# Mapping a nanobody interface on a bacterial MoaD/ThiS family protein

The target is a MoaD/ThiS family protein from Bacillota, and the binder is a nanobody. Residues are numbered sequentially along each chain.

Target sequence: MAKVKFLPPLNQKTTKELFEIEADTLLELCLLLMEKFRLPNTLFFSPCGGLSKDIVILVNRRNAHTLKGLETDLNQDTEVLVMRYFVGG

Starting nanobody: QVQLQQSGGGLVQAGGSLRLSCAASGRTDSIKATGWFRQAPGKEREFVGGIYTVIDYPTYADSVRGRFTISRDDAKATVYLQMNSLKPEDTAVYYCATDTRYRIRSPDPPDIIWGQGTQVTVSS

Co-folded model of the target and the binder:
């Protein structure tokens, strides 16, 4: 099971606690999170089918965009941080 | 309560194409993912590719990426595997499978329902 944490302010709509969820890829994780927390698919996915540019997902402290994006493999030792991209202002 | 009926398959020369079909019946509203797997003689079953009901984002094993395409027809509750540029190493029994969770890449999830399998043989 991968360990997942949401950061503020997104954790106000989901949970502030660390939790575990079983997923084999980042795509599967995003789908499970959408279902679990009733989140819109536009939070995670762009209209073109990739990760939304408005979300930051770190997989073992690395941005998913530097990995395989939605196809990034996950396992029981994986830590995932999920946050909205914060633009100053 | 989901039943899967596969069709397509057969013998084809290297470089050729085949299209496999996987038609679902029964409680098809419970299906969240459909995957394609293959098993060559003496080898373990391996993931080929998959598709999810809530988003049109097919995924593929590296060995078939760019040659195989997965699509679906929701009105017919059918998922297709279009196989192009076939190679002798693609020879295998191909299985479709459905899952009521978004966990299709694992070959042994407890909730998975398998089709009957269809032989694909690619001659050199």
């Amino acid at each position: 099971m991968a360990k997942v944490k949401f950061l503020p302010p997104l954790n106000q709509k989901t949970t502030k606690e660390l939790f575990e969820i079983e997923a084999d890829t980042l795509l599967e994780l995003c789908l499970l999170l959408m279902e679990k927390f009733r989140l819109p698919n536009t939070l995670f996915f762009s209209p073109c089918g990739g990760l939304s540019k408005d979300i930051v997902i770190l997989v073992n402290r690395r941005n998913a965009h530097t990995l395989k994006g939605l196809e990034t493999d996950l396992n029981q030792d994986t830590e995932v941080l999920v946050m909205r991209y914060f633009v100053g202002g | 309560q989901v039943q899967l009926q596969q069709s397509g398959g057969g013998l084809v020369q290297a470089g050729g194409s085949l299209r496999l079909s996987c038609a679902a019946s029964g409680r098809t509203d419970s299906i969240k993912a459909t995957g394609w797997f293959r098993q060559a003689p003496g080898k373990e079953r391996e993931f080929v590719g998959g598709i999810y009901t809530v988003i049109d984002y097919p995924t593929y094993a590296d060995s078939v990426r760019g040659r195989f395409t997965i699509s679906r027809d929701d009105a017919k509750a059918t998922v297709y595997l279009q196989m192009n540029s076939l190679k002798p190493e693609d020879t295998a029994v191909y299985y479709c499978a459905t899952d009521t969770r978004y966990r299709i890449r694992s070959p042994d999830p407890p909730d998975i329902i398998w089709g009957q399998g269809t032989q694909v043989t690619v001659s050199s």

Every structure and every binding outcome below is computed from a modelled interface; none has been measured.

## CDR3 over the helical leucines

The first round makes the substitution Y102I. In the starting design, which is the first parent, Y102 sits in CDR3 and lays its aromatic ring against two leucines on a target helix, L31 and L32. The binder bearing Y102I is predicted to engage the target less tightly than the parent does. I102 has no reliably modelled position, so its contacts cannot be read. Isoleucine is greasy enough for a leucine surface, but it lacks the broad, flat ring of tyrosine, and that may be what is missed. Y102 stays.

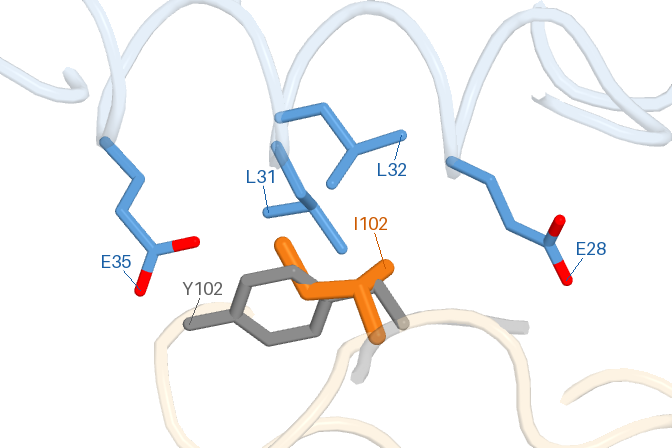
Y102I near target residues E28, L31, L32 and E35, with the old side chain in gray, the new one in orange and the target's residues in blue. Each close-up shows one of several predicted models, with close polar atoms joined by dashes; the text goes by what most predictions agree on, which may be fewer bonds.

## The CDR2 face

The next round turns to CDR2 with V54S. V54 lies at the margin of the interface, where it makes only slight contact with the target's L31. For V54S, the model expects binding to hold. S54 still grazes L31 and now also reaches the edge of the target's N41. A side chain with so little contact probably has little to lose when it becomes smaller and more polar. A tie does not displace the parent, so V54 remains.

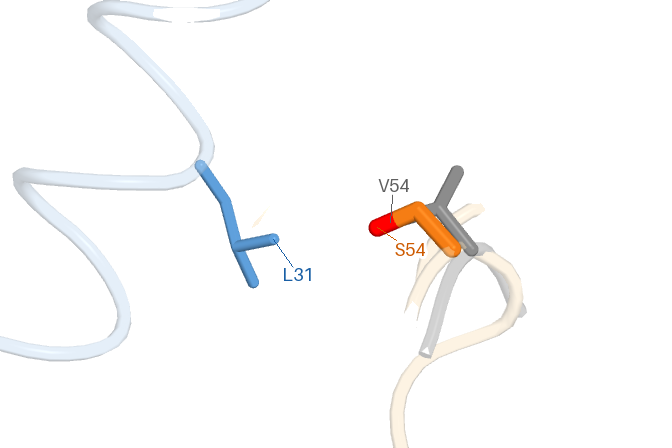
V54S beside target residue L31.

Two CDR2 tyrosines change together in Y52S + Y57N. Y52 rests on the target's L27, E28 and L31 and hydrogen-bonds to E28, while Y57 covers L27, G49 and L70. With the parent as the baseline, the pair is predicted to lower affinity for the target. Neither S52 nor N57 is placed with confidence. Both replacements are small and polar, so the likely cost is lost aromatic surface over L27 and its neighbours. Because the two changes arrive together, this round cannot say which matters more. Both tyrosines are kept.

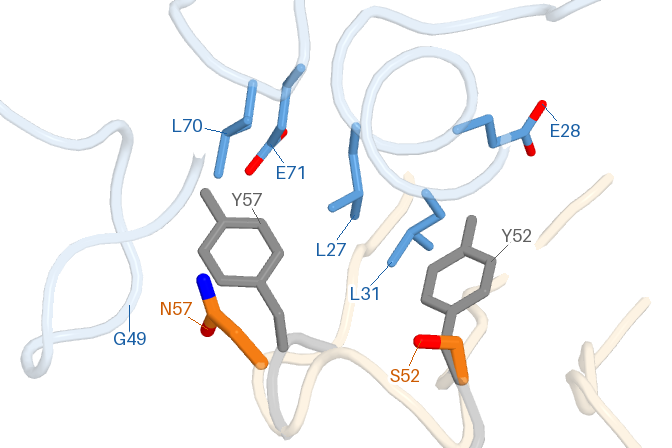
Y52S and Y57N, laid onto the earlier design's pose, near target residues L27, E28, L31, G49, L70 and E71.

Position 57 then changes alone, in Y57L. The parent's Y57 still covers the target's L27, G49 and L70. What happens to predicted binding with Y57L is that it stays put. L57 keeps its contact with L27 and G49 but gives up L70, and elsewhere the binder's Y102 now touches the target's E35. Leucine is hydrophobic and fairly large, which may be enough to hold the L27 side of this site without a ring. The parent keeps its tyrosine.

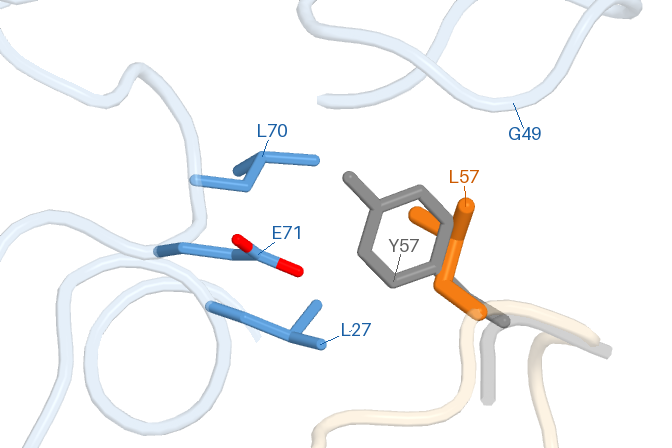
Y57L near target residues L27, G49, L70 and E71.

I55V trims another CDR2 side chain. I55 sits against F45, an aromatic residue in a target loop. The binder bearing I55V is predicted to engage the target as tightly as the parent does. V55 stays against F45 and also meets L31 on the helix. The two side chains are both branched and hydrophobic and differ by a single carbon, so a near-equal result is unsurprising. I55 is retained.

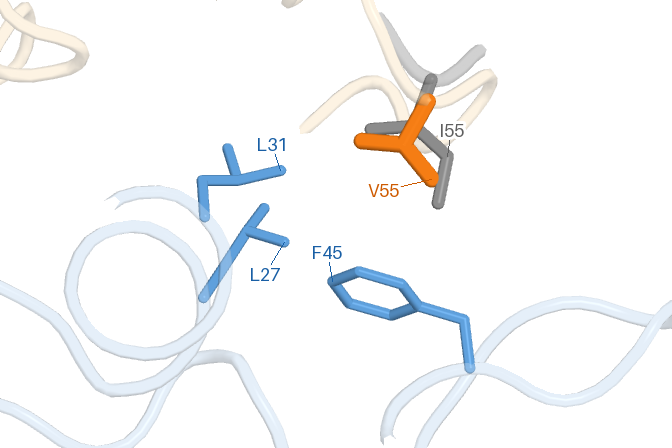
I55V near target residues L27, L31 and F45.

## Position 102 and the CDR2 aromatic

CDR3 position 102 returns with Y102H. In the parent, Y102 still packs against the target's L31 and L32. For Y102H, the model expects binding to rise. H102 keeps L31 but not L32, and the contacts around it rearrange. The binder's R103 now lies along the target's E28 and L32, and the backbone of R105 hydrogen-bonds to E28. The salt bridge between the binder's K32 and the target's E35 disappears. Histidine is smaller than tyrosine but still has a flat ring, which may let neighbouring CDR3 residues settle closer. Y102H is carried forward, and the parent now has H102.

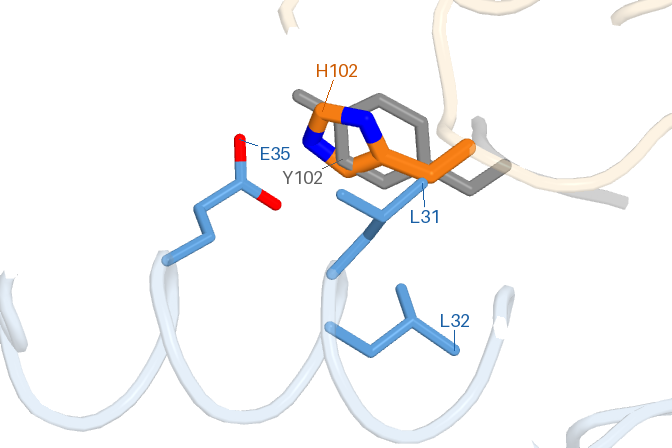
Y102H near target residues L31, L32 and E35.

In this new parent, Y57T tests the CDR2 tyrosine that covers the target's L27, G49 and L70. With the parent as the baseline, Y57T is predicted to lower affinity for the target by a large margin. T57 has no dependable modelled placement. Threonine is much smaller than either tyrosine or leucine and carries a polar group, so it probably cannot cover the same hydrophobic ground. Y57 stays.

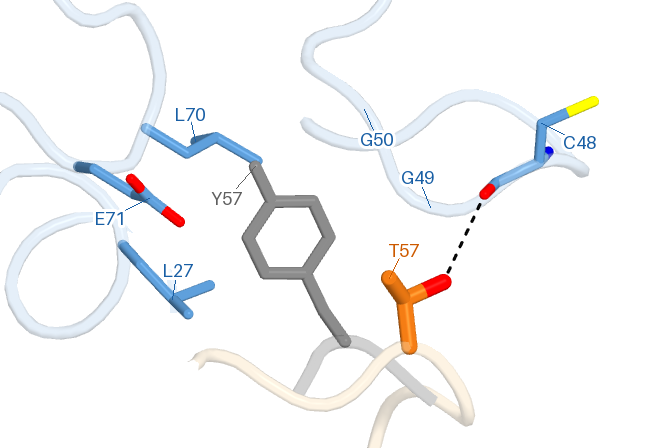
Y57T near target residues L27, C48, G49, G50, L70 and E71.

## CDR1, the CDR3 backbone and the edge of CDR2

K32L + I104L joins a CDR1 change to a CDR3 change. K32 now makes only marginal contact with the target's E35, and I104 contributes a hydrogen bond from its backbone to the target's E28. What happens to predicted binding with K32L + I104L is that it goes down sharply. The model is unsure where L32 and L104 sit, so the contacts offer no explanation, and the two changes cannot yet be separated. The parent is unchanged.

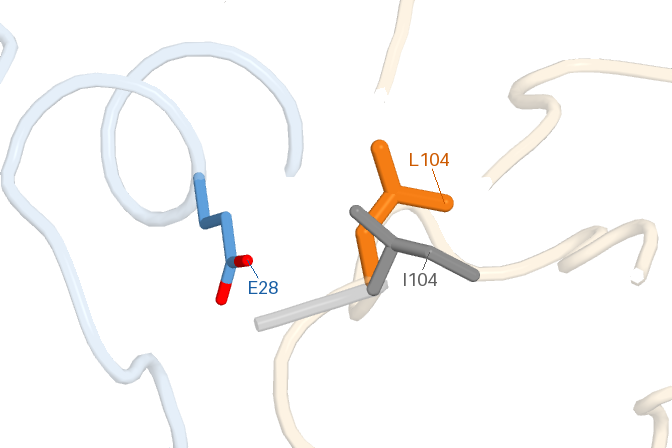
I104L near target residue E28.

Two CDR2 threonines become valines in T53V + T59V. T53 has no lasting contact with the target, and T59 only brushes L27 and E71. The binder bearing T53V + T59V is predicted to engage the target more tightly than the parent does. V53 still makes no lasting contact, whereas V59 now lies against E71, and the binder's R105 gains contact with the target's D24. Valine matches threonine closely in size but drops its hydroxyl, so the gain may come from having less polar surface to bury. The contacts point towards position 59, but the paired test does not prove it. Both valines are carried forward.

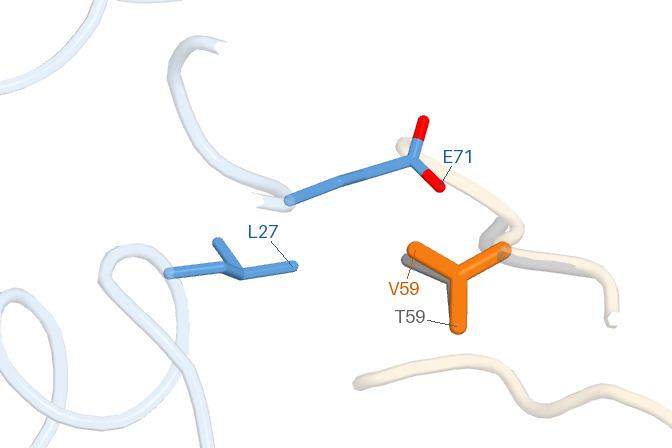
T59V near target residues L27 and E71.

I104L now appears by itself. I104 still supplies its backbone hydrogen bond to the target's E28. For I104L, the model expects binding to fall, and by a lot. Yet L104 keeps that hydrogen bond, and K32 even regains its salt bridge with the target's E35. The one listed loss is R103's contact with L32, which seems too little to account for so large a drop. Leucine and isoleucine are equal in size but branch at different points, so the shape of the side chain may matter here in a way the contacts do not show. I104 stays, and this change alone now looks sufficient for a large predicted loss.

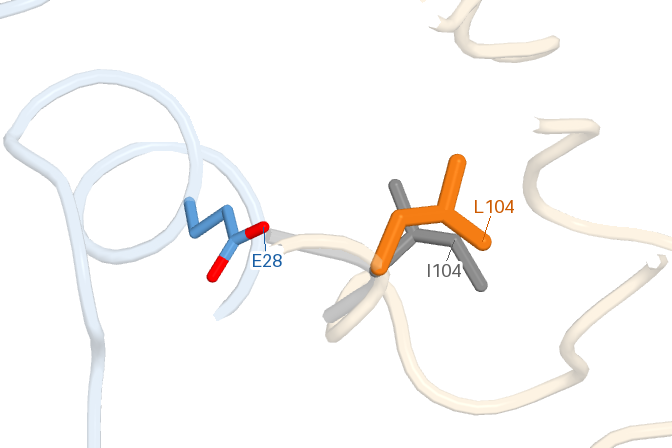
I104L near target residue E28, in the parent with V53 and V59.

## The acidic rim

V59P + S106D touches both loops. V59 lies against the target's E71, and S106, in CDR3, just reaches D24. With the parent as the baseline, V59P + S106D is predicted to lower affinity for the target greatly. Neither new residue is confidently placed. Proline restrains the backbone, and aspartate would bring negative charge towards an acidic residue, so either could plausibly do harm. Nothing here separates them. V59 and S106 remain.

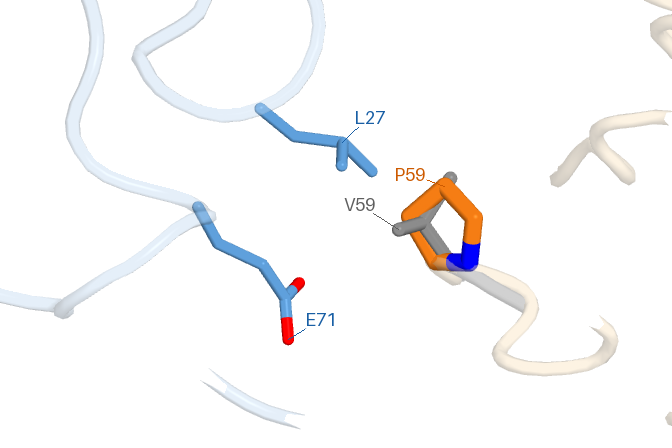
V59P, laid onto the earlier design's pose, near target residues L27 and E71.

S106R changes the same CDR3 position alone, again starting from a serine that barely meets the target's D24. What happens to predicted binding with S106R is that it goes up. R106 settles against D24, although the binder's D108 now comes near that same residue with a matching negative charge, and R103 loses contact with L32. A long, positively charged side chain suits an acidic neighbour, which probably outweighs those costs. S106R is carried forward, alongside H102, V53 and V59.

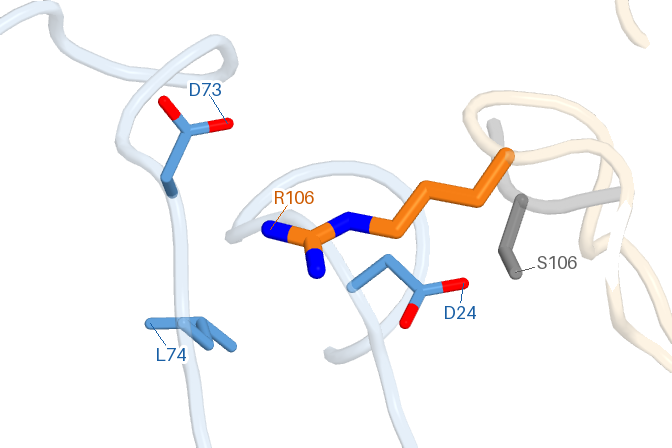
S106R near target residues D24, D73 and L74.

## The helix-facing tyrosine and the CDR3 arm

Y52R replaces the CDR2 tyrosine that rests on the target's L27, E28 and L31 and hydrogen-bonds to E28. The binder bearing Y52R is predicted to engage the target far less tightly than the parent does. R52 has no trustworthy position in the model. Arginine could in principle pair with E28, but it is a poor substitute for an aromatic ring over two leucines, and that is the likelier reason for the loss. Y52 stays.

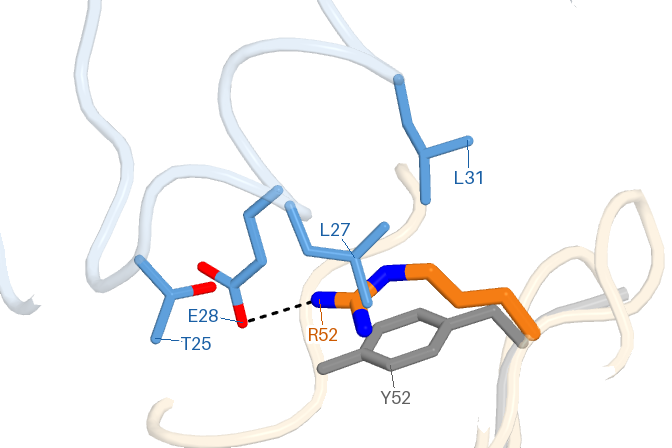
Y52R near target residues T25, L27, E28 and L31.

I104L is tried again, now beside R106. I104 still holds the target's E28 through its backbone. For I104L, the model expects binding to fall, once more by a large amount. L104 retains the hydrogen bond. Contact between the binder's I55 and the target's L31 is lost, but so is the unfavourable approach of D108 to D24. These shifts do not clearly explain the size of the drop, though its return in a changed parent strengthens the case for isoleucine. I104 is kept.

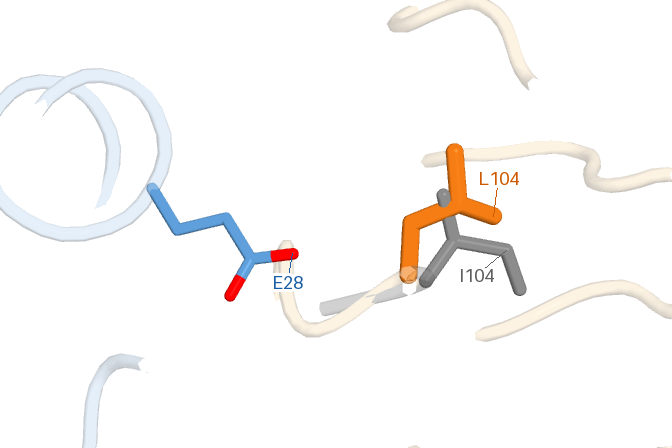
I104L near target residue E28, in the parent with R106.

R105K swaps one positive side chain for another. R105, in CDR3, packs against the target's D24 and T25, and its backbone hydrogen-bonds to E28. With the parent as the baseline, R105K is predicted to lower affinity for the target by a large margin. K105 keeps the backbone bond and forms a salt bridge with D73, while R106 gains one with E22. Against that, the packing on D24 and T25 goes, as do I55's contact with L31 and H102's hydrogen bond to E35. D108 also moves away from D24. Lysine keeps the charge but lacks arginine's broad, flat end, so lost packing may outweigh the new salt bridges. R105 remains.

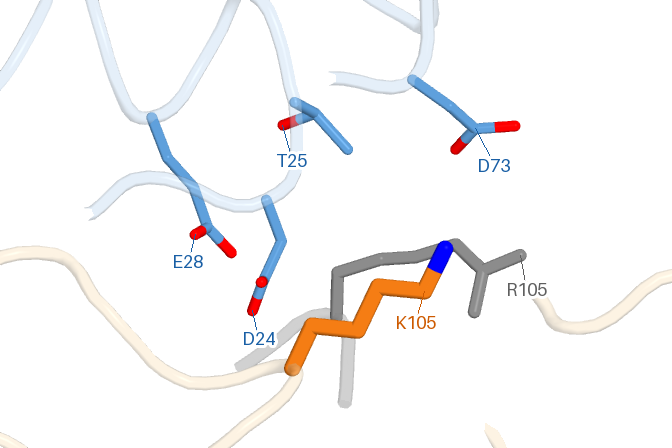
R105K near target residues D24, T25, E28 and D73.

## The glycine loop beneath CDR2

Y57W places a larger aromatic at position 57, where Y57 now covers the target's L27, G49, G50 and L70. What happens to predicted binding with Y57W is that it goes down. W57 meets F45 and G49 instead, leaving L27, G50 and L70. I55 shifts from L31 to L27, V59 loses E71, and the binder's D62 comes close to that glutamate with a like charge. Tryptophan's extra bulk probably does not fit where tyrosine does. Y57 stays, and so does the parent.

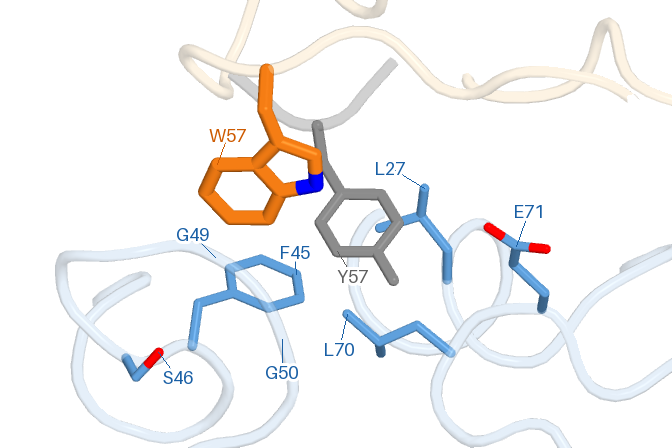
Y57W near target residues L27, F45, S46, G49, G50, L70 and E71.

The overall best design therefore carries Y102H, T53V, T59V and S106R. It is predicted to bind far better than the starting nanobody, with moderate confidence in its modelled interface.

Final nanobody: QVQLQQSGGGLVQAGGSLRLSCAASGRTDSIKATGWFRQAPGKEREFVGGIYVVIDYPVYADSVRGRFTISRDDAKATVYLQMNSLKPEDTAVYYCATDTRHRIRRPDPPDIIWGQGTQVTVSS

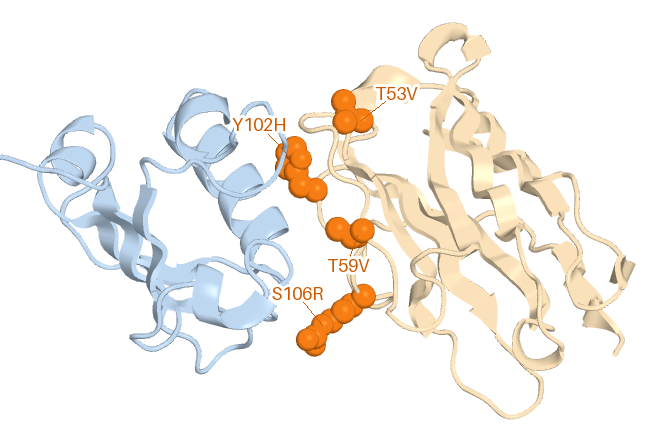
The whole final complex, with the target in pale blue, the binder in pale orange and the side chains that differ from the start as orange spheres.

## What this target wants from a binder

The predictions favor an aromatic and hydrophobic CDR2 set against the target's helix and neighbouring loops. Position 52 is best left as tyrosine, over L27, E28 and L31: arginine costs a great deal, and serine fares badly alongside a change at 57. Position 57 needs a hydrophobic side chain of middling size. Tyrosine and leucine come out level, threonine is far too small, and tryptophan appears too large. Position 55 accepts isoleucine or valine near F45, and position 54 tolerates valine or serine.

In CDR3, the predictions favor histidine at 102, against L31 and within reach of E35, over tyrosine, and tyrosine over isoleucine. Isoleucine at 104 should be kept, even though the contacts do not explain why leucine is so costly. The target's acidic patch, E22, D24 and D73, favors positive charge, but charge alone is not enough: arginine at 105 is strongly preferred to lysine, and arginine at 106 improves on serine.

Some lessons stay open. Valines at 53 and 59 help as a pair, with only 59 touching the target. Proline at 59 and aspartate at 106 fail together, so caution is reasonable for both, but neither is condemned alone. The binder's R103 and R65 form salt bridges with acidic target residues and are untested, as is D108, whose negative charge near D24 looks like a weakness that remains.